# Designing an antibody Fv against the Rieske (2Fe-2S) region from Rhodospirillum rubrum

Target: MAAARSVQALCALADLGDPGARGLRVSDGDGLPLRLVVVRRGQGVFGYVNSCPHNHIPLDFRPDDFFDLDHRYIQCATHGALFLIDSGLCVEGPCKGDRLRPIALSVRDGIVFGEIP

Starting Fv, numbered sequentially along each chain: VH: DVQLQESGPSLVKPSQTLSLTCSVTGDSITSDYWSWIRKFPGNRLEYMGYVNYDGSTFYNPSLKSRISITRDTSKNQYYLDLNSVTTEDTATYYCANSSLAYWGQGTLVTVSA VL: DIVLTQSPATLSVTPGNSVSLSCRASQSISDVLHWYQQKSHESPRLLIKYAITRLSGIPSRFSGSGSGTDFTLSINSVETEDFGMYFCQQGLTKLDTFGGGTKLEIK

The predicted pose of the binder on its target:
């Protein structure tokens, strides 16, 4: 039996700032824990697995602290790697050229949903 | 503050290997990646490549058969070797940190018979 | 390779006047564009990172703007110490590339 894709409610859109980010923990299709980050900027919402490509640990040392000082990039707290919000591409730091793993998001009735693998 | 200093010969003959050292103080070279850049006569800048914290490298494809960037973490130094040089490799060579915010003073290397 | 085209190649200005220097990328680089000043016999000095962010110690007369493919460095009320070469650099890809430079010189 193939594992079912699941679409899970993640958070209310209103609970995100603009720009805003929130870390979440969900269960994947095998029941294993998966850490996510949901980022809002303007009309866009973007989802990623909360794991830095450099060292495979969560991006946020302080909970929900995912941005650089100017709130223009996703920032890994460990070595300060910077990622483009809309693609997850690393543009500064040891993992330059790598990407955050994307999670497809949709917004319905003010709720952000994610396609959890 | 991070400081970088290039050293090496100022004159190299064609077909030889150009070898330079960058000495880094104020930070460990194991914390990030470290770059070589050169500036030709006529003010054209060219990114040559880097060595990363784990010793992995990236080289400009235009140089890939001739360039080697290595390091010695015990000396906090990294190195540029450019093989089979020609007069067109005459340039000022700089070492720099990953953000290109800190540069060495630069060293002019002339390739001439 | 991402090509950066700087214009003009030379810009003559009387001190006290304002100037704008152009950098155009061959493809979108988001805002991952940096500006450098280089005076004779000196190393490049980073002025502006990520299109708009002025580094500490850089005078407020320097400002950057743009995103995507078209970027501008503005210098309000040019001072005599501002003359020299100006380069843009993109950092979107592993292979950093530089523009050909603009020489800012006294008129």
């Amino acid at each position: 039996m193939a594992a079912a894709r699941s679409v899970q409610a993640l958070c209310a859109l209103a609970d995100l700032g603009d720009p805003g980010a929130r870390g979440l923990r969900v269960s994947d299709g095998d029941g294993l824990p998966l850490r996510l980050v949901v980022v809002r900027r303007g009309q866009g919402v973007f989802g990623y697995v909360n794991s830095c490509p450099h060292n495979h640990i969560p991006l946020d040392f302080r909970p929900d602290d995912f941005f650089d000082l100017d709130h223009r990039y996703i920032q890994c707290a460990t070595h300060g790697a910077l990622f483009l919000i809309d693609s997850g591409l690393c543009v500064e730091g040891p993992c330059k050229g790598d990407r955050l793993r994307p999670i497809a998001l949709s917004v319905r009735d003010g709720i952000v949903f994610g396609e959890i693998p | 503050d991070v400081q970088l200093q290039e050293s090496g010969p100022s004159l190299v003959k064609p077909s030889q290997t150009l070898s330079l050292t960058c000495s880094v103080t104020g930070d460990s070279i194991t914390s990030d990646y470290w770059s070589w850049i050169r500036k030709f006569p006529g003010n054209r800048l060219e990114y040559m490549g880097y060595v990363n914290y784990d010793g992995s490298t990236f080289y400009n494809p235009s140089l890939k058969s001739r360039i080697s960037i290595t390091r010695d973490t015990s000396k906090n130094q990294y190195y540029l070797d450019l093989n089979s040089v020609t007069t067109e490799d005459t340039a000022t060579y700089y070492c720099a940190n990953s953000s290109l915010a800190y540069w060495g003073q630069g060293t002019l290397v002339t390739v001439s018979a | 390779d991402i090509v950066l085209t700087q214009s003009p190649a030379t810009l003559s200005v009387t001190p006290g006047n304002s100037v704008s220097l152009s950098c155009r990328a061959s493809q979108s680089i988001s805002d991952v564009l940096h500006w450098y000043q280089q005076k004779s016999h000196e190393s490049p000095r980073l002025l502006i990172k990520y299109a708009i962010t002025r580094l500490s110690g850089i005078p407020s007369r320097f400002s950057g703007s743009g995103s995507g493919t078209d970027f501008t460095l503005s210098i309000n009320s040019v001072e005599t110490e501002d003359f020299g070469m100006y380069f843009c650099q993109q950092g979107l890809t592993k292979l950093d590339t530089f523009g050909g430079g603009t020489k800012l010189e006294i008129k």

All structures and effects on binding here are a prediction model's presumably reasonable guesses, not measurements.

## Step 1: light D31Y

Light D31Y ranked far below the starting baseline. In CDR-L1, the aspartate had formed a salt bridge with target R72, and had hydrogen-bonded to and packed against target Y73. The variant could not be placed reliably. Tyrosine removes the charge and adds bulk, either of which could disrupt this pairing.

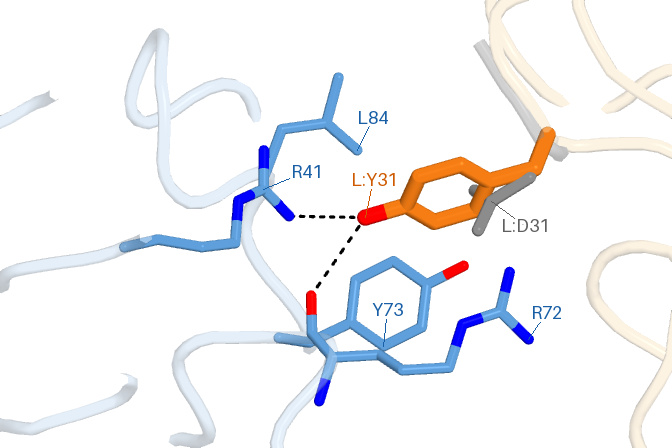
Light D31Y near target R41, R72, Y73 and L84, with the old side chain gray, the new one orange and target residues blue. Each close-up shows one of several predicted models, with close polar atoms joined by dashes; the discussion ignores those that don't recur across predictions.

## Step 2: light T93W/K94D

With light T93W/K94D, predicted binding was much weaker. In CDR-L3, light T93 had made a backbone hydrogen bond to target K96, while light K94 lay against target G97. No dependable binding geometry emerged. Tryptophan may have crowded the loop, or aspartate may have been repelled by target D98.

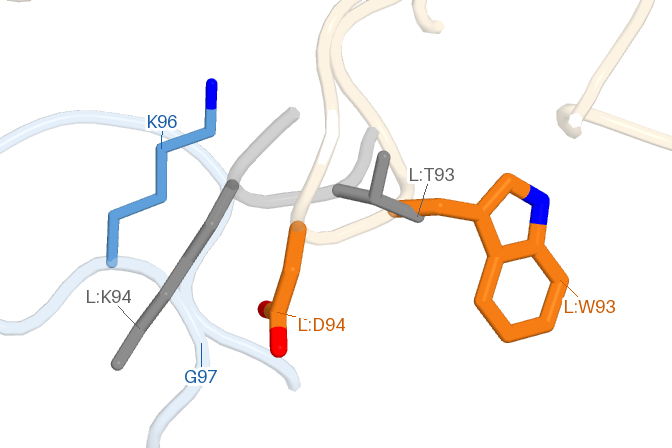
Light T93W/K94D with target K96 and G97.

## Step 3: heavy Y33R/light D96N

The calculation disfavored heavy Y33R/light D96N. Heavy Y33, in CDR-H1, had rested on target G93; arginine instead hydrogen-bonded to the backbone of target P94 and K96 and packed against K96. In CDR-L3, light D96's salt bridge to that lysine became a neutral hydrogen bond. Removing a negative charge and adding a positive one beside a lysine plausibly outweighed the new bonds.

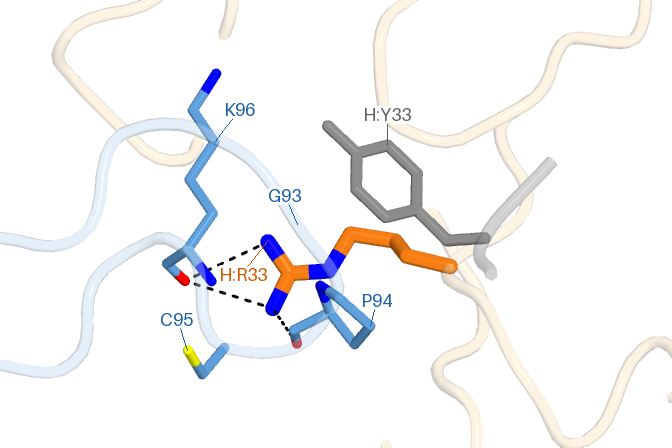
Heavy Y33R with target G93, P94, C95 and K96.

## Step 4: light D31S/K94Q

Light D31S/K94Q was expected to hurt badly, and its placement was uncertain. Serine cannot form light D31's salt bridge to target R72, and glutamine removes the charge beside target G97. The first loss would fit step 1, though the substitutions were not separated.

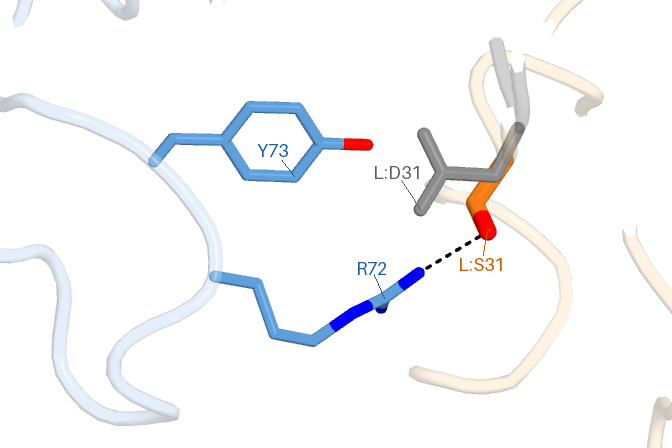
Light D31S with target R72 and Y73.

## Step 5: light Y50R/D96Y

Light Y50R/D96Y was predicted to be strongly deleterious. Light Y50, in CDR-L2, had packed against target Y73, L82 and V91, with a hydrogen bond to E92 and a backbone one to R72. The model found no convincing complex. Arginine probably suited that largely hydrophobic patch poorly, and light Y96 could not keep the salt bridge to target K96.

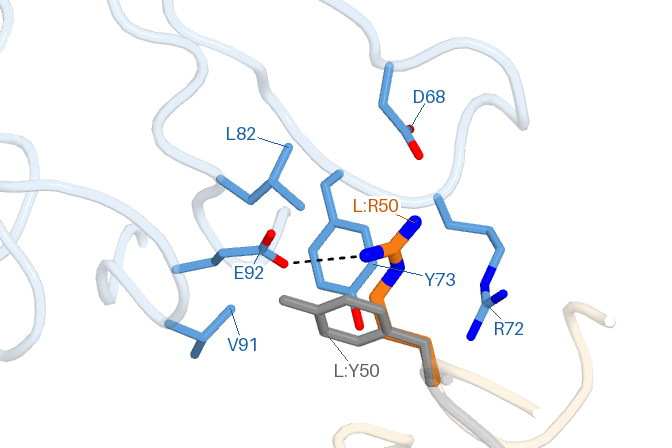
Light Y50R with target D68, R72, Y73, L82, V91 and E92.

## Step 6: light K94R

Light K94R was predicted to be neutral, so the baseline stayed. Arginine kept lysine's packing on target G97 and added a hydrogen bond to the target K96 backbone and a salt bridge to D98. These brought no clear gain, perhaps because exposed polar contacts compete with water.

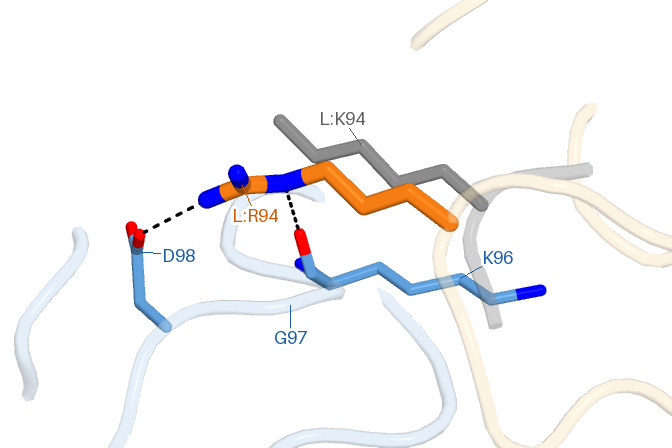
Light K94R with target K96, G97 and D98.

## Step 7: light Y50E/K94E

The ranking fell sharply for light Y50E/K94E, whose position on the target was unresolved. The ring covering target Y73, L82 and V91 was gone, as was the lysine against target G97. Both glutamates could have faced like charges, at target E92 and D98 respectively.

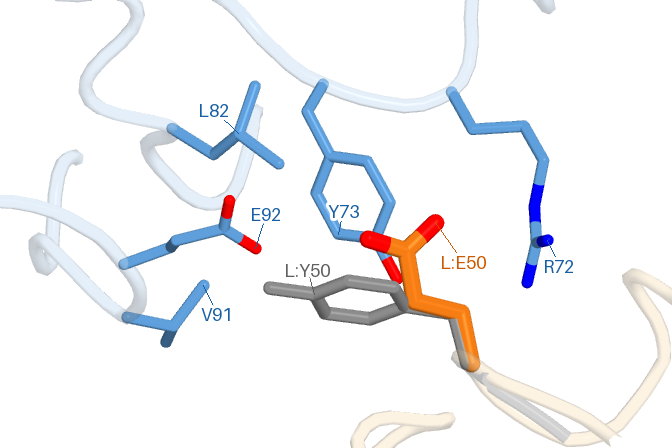
Light Y50E laid onto the earlier design's pose, with target R72, Y73, L82, V91 and E92.

## Step 8: heavy Y33F/light I52F

Heavy Y33F/light I52F ranked higher and became the baseline. Without the hydroxyl, heavy F33 still packed on target G93 and now also on K96. In CDR-L2, light F52 lay against target R72, as isoleucine had. Aromatic rings suit the long side chains of lysine and arginine, so either substitution could have contributed.

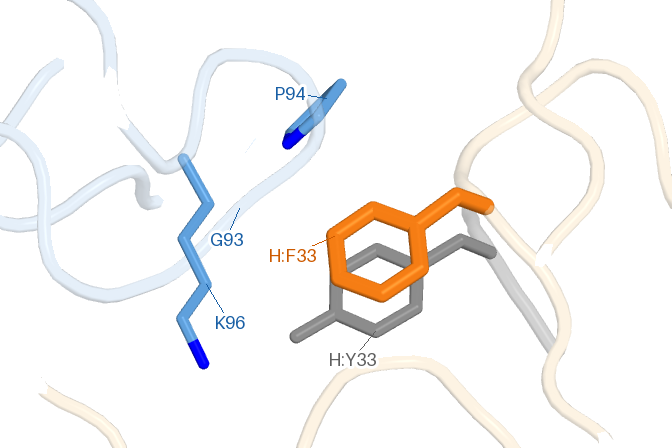
Heavy Y33F with target G93, P94 and K96.

## Step 9: light D31E/F52S

Predicted binding was weaker with light D31E/F52S. Glutamate preserved the salt bridge to target R72 but lost the hydrogen bond to Y73. Serine only grazed target R72, where phenylalanine had packed. Leaving that arginine less covered is one plausible cause.

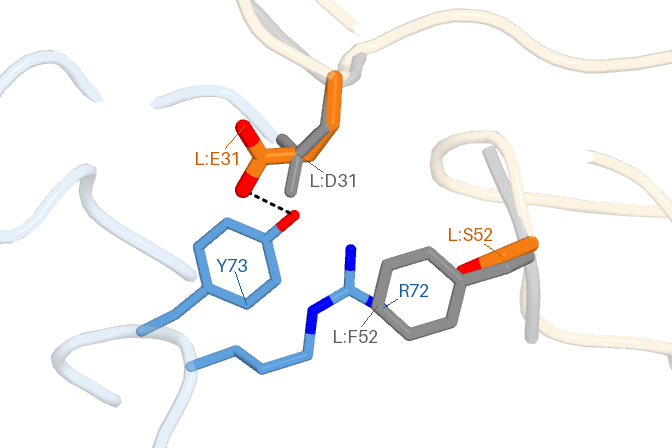
Light D31E/F52S with target R72 and Y73.

## Step 10: light K49R/T53N

Light K49R/T53N was disfavored. At framework position 49, arginine formed a salt bridge with target E92, which lysine had scarcely reached. In CDR-L2, asparagine retained threonine's hydrogen bond to target R72. Light Y50, however, stopped packing on target V91. The contacts give no clear explanation for the decline.

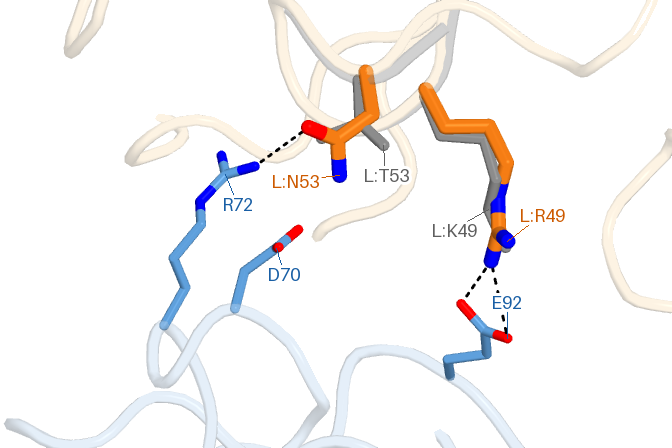
Light K49R/T53N with target D70, R72 and E92.

## Step 11: light V32E/G91M

Light V32E/G91M ranked far lower, with no trustworthy fit to the target. Light V32, in CDR-L1, had packed on target V91, a hydrophobic strand residue ill suited to glutamate. Light G91, in CDR-L3, had made a backbone hydrogen bond to target K96, and there may have been no room for methionine.

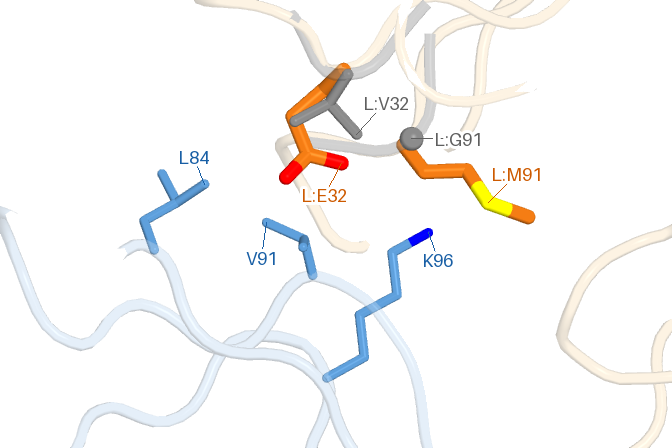
Light V32E/G91M laid onto the earlier design's pose, with target L84, V91 and K96.

## Step 12: light D31E/K94R

The calculation favored light D31E/K94R, making it the new baseline. Glutamate again kept the salt bridge to target R72 without the bond to Y73. Arginine stayed against target G97 and again reached the K96 backbone and D98. Light Y50 lost its packing on target V91, evidently a tolerable loss here.

K94R alone had been neutral on the earlier baseline, so the gain may reflect D31E or the combination. The result also suggests that F52S was the liability in step 9.

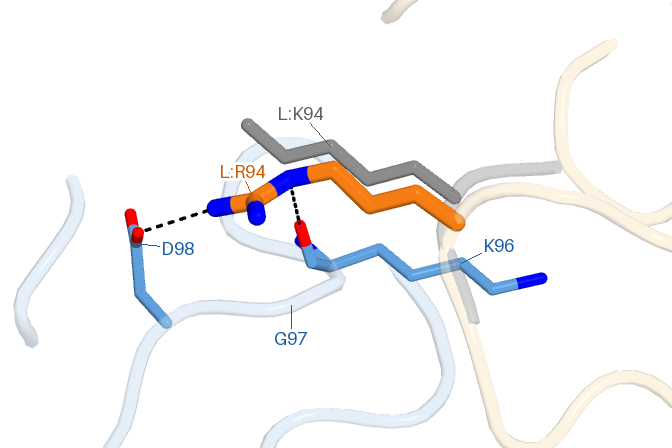
Light K94R with target K96, G97 and D98.

## Step 13: light G91K/D96N

Light G91K/D96N was expected to hurt severely and yielded no reliable complex. Both original residues had held target K96, glycine through its backbone and aspartate through a salt bridge. The pair added bulk and positive charge while removing the acid, probably making the site inhospitable to the target's lysine.

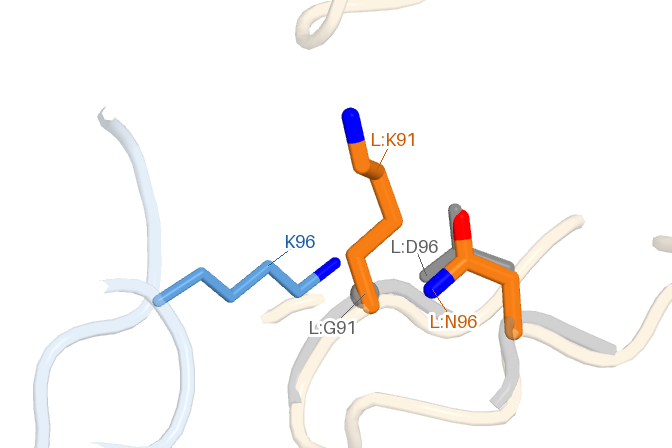
Light G91K/D96N laid onto the earlier design's pose, with target K96.

## Step 14: light T93G

Light T93G left the ranking about unchanged and was not kept. Glycine made the same backbone hydrogen bond to target K96, suggesting that the threonine side chain contributed little.

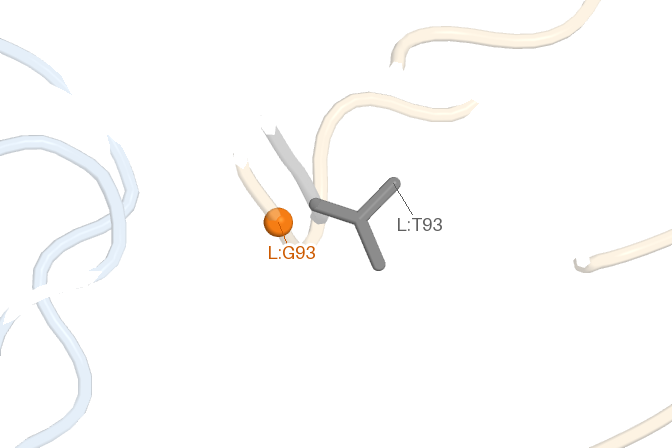
Light T93G, with no target residue close enough to be drawn.

## Step 15: heavy Y50W/N52V

Heavy Y50W/N52V was predicted to be deleterious. In CDR-H2, heavy Y50 had brushed target K96 and heavy N52 had hydrogen-bonded to the target P94 backbone. Neither replacement made a persistent contact, and valine's side chain cannot form that bond. Heavy F33 took up packing on target P94 as heavy Y53 lost it, and light T93's bond to target K96 disappeared, suggesting a wider shift.

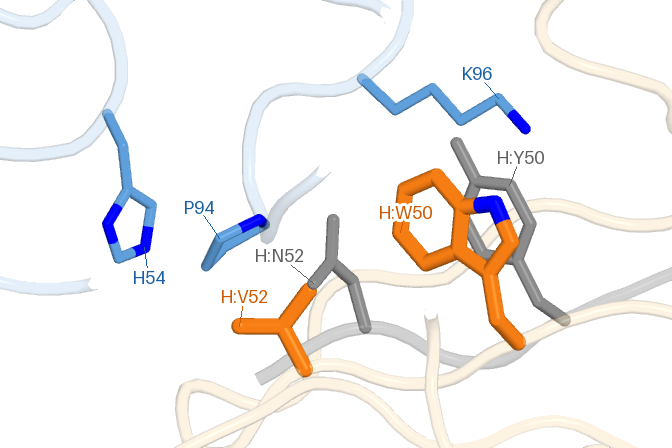
Heavy Y50W/N52V with target H54, P94 and K96.

## Step 16: heavy D32G/Y53M

Heavy D32G/Y53M was roughly neutral in the calculation, and the baseline stood. Glycine gave up heavy D32's marginal contact with target G93 and P94. In CDR-H2, methionine packed on target H54 and P94 as tyrosine had, so a ring may be unnecessary there.

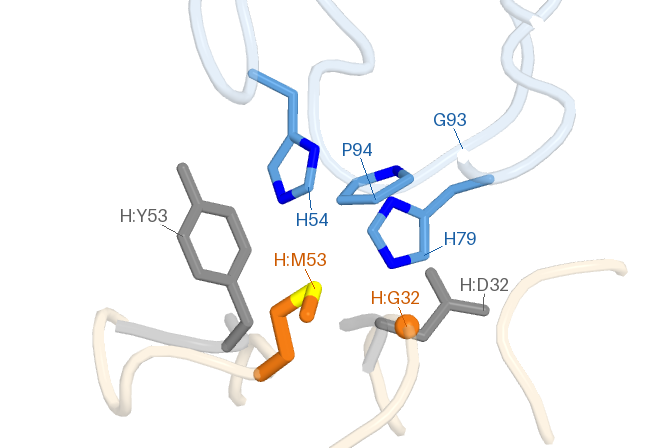
Heavy D32G/Y53M with target H54, H79, G93 and P94.

## Step 17: heavy D32T

Predicted binding was stronger with heavy D32T, which was kept. In CDR-H1, threonine only skimmed target G93 and P94, like aspartate before it, while heavy F33 stopped packing on G93. These contacts do not explain the gain, although an effect on loop shape or local charge is possible.

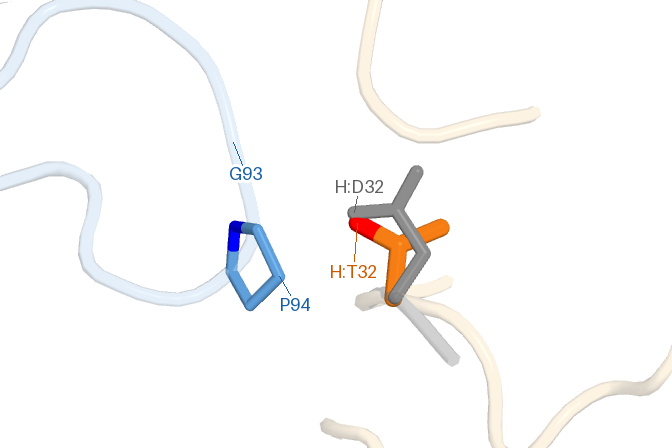
Heavy D32T with target G93 and P94.

## The final design

The best design carried heavy D32T/Y33F and light D31E/I52F/K94R. It ranked far above the start, with a confidently predicted interface.

Final sequence: VH: DVQLQESGPSLVKPSQTLSLTCSVTGDSITSTFWSWIRKFPGNRLEYMGYVNYDGSTFYNPSLKSRISITRDTSKNQYYLDLNSVTTEDTATYYCANSSLAYWGQGTLVTVSA VL: DIVLTQSPATLSVTPGNSVSLSCRASQSISEVLHWYQQKSHESPRLLIKYAFTRLSGIPSRFSGSGSGTDFTLSINSVETEDFGMYFCQQGLTRLDTFGGGTKLEIK

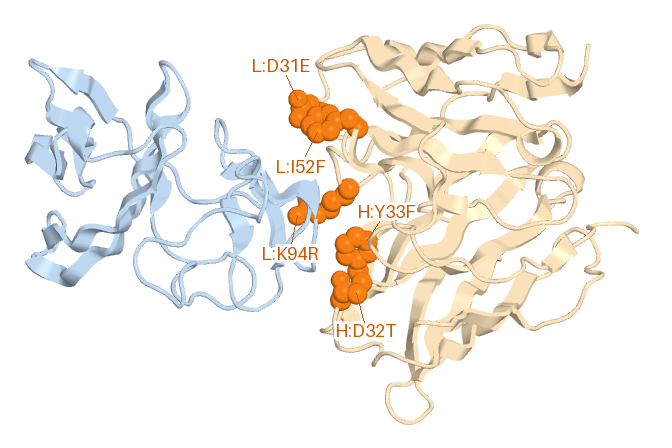
The final complex, with the target pale blue, the binder pale orange and side chains that differ from the start as orange spheres.

## What the predictions favor against this target

The predictions favor acidic partners for two basic loop residues of the target. Target R72 paired with aspartate or glutamate at light 31, supported by phenylalanine at light 52 and a hydrogen bond from light T53. Target K96 paired with light D96, with heavy F33 alongside and backbone bonds from light 91, 93 and 94. Every variant lacking either acid ranked lower, though most carried another substitution too.

Target Y73, L82, L89 and V91 appear to want aromatic or aliphatic cover, supplied by light Y50, V32 and L92. Around target H54 and P94, the calculation favored keeping heavy N52's hydrogen bond and a hydrophobic side chain at heavy 53. Threonine was preferred to aspartate at heavy 32, and lysine or arginine suited light 94, near target D98.

The paired substitutions suggest avoiding charge at light 32 or 50, acids at light 94, and large side chains at light 91 or 93. An added salt bridge or hydrogen bond was not in itself enough to improve predicted binding.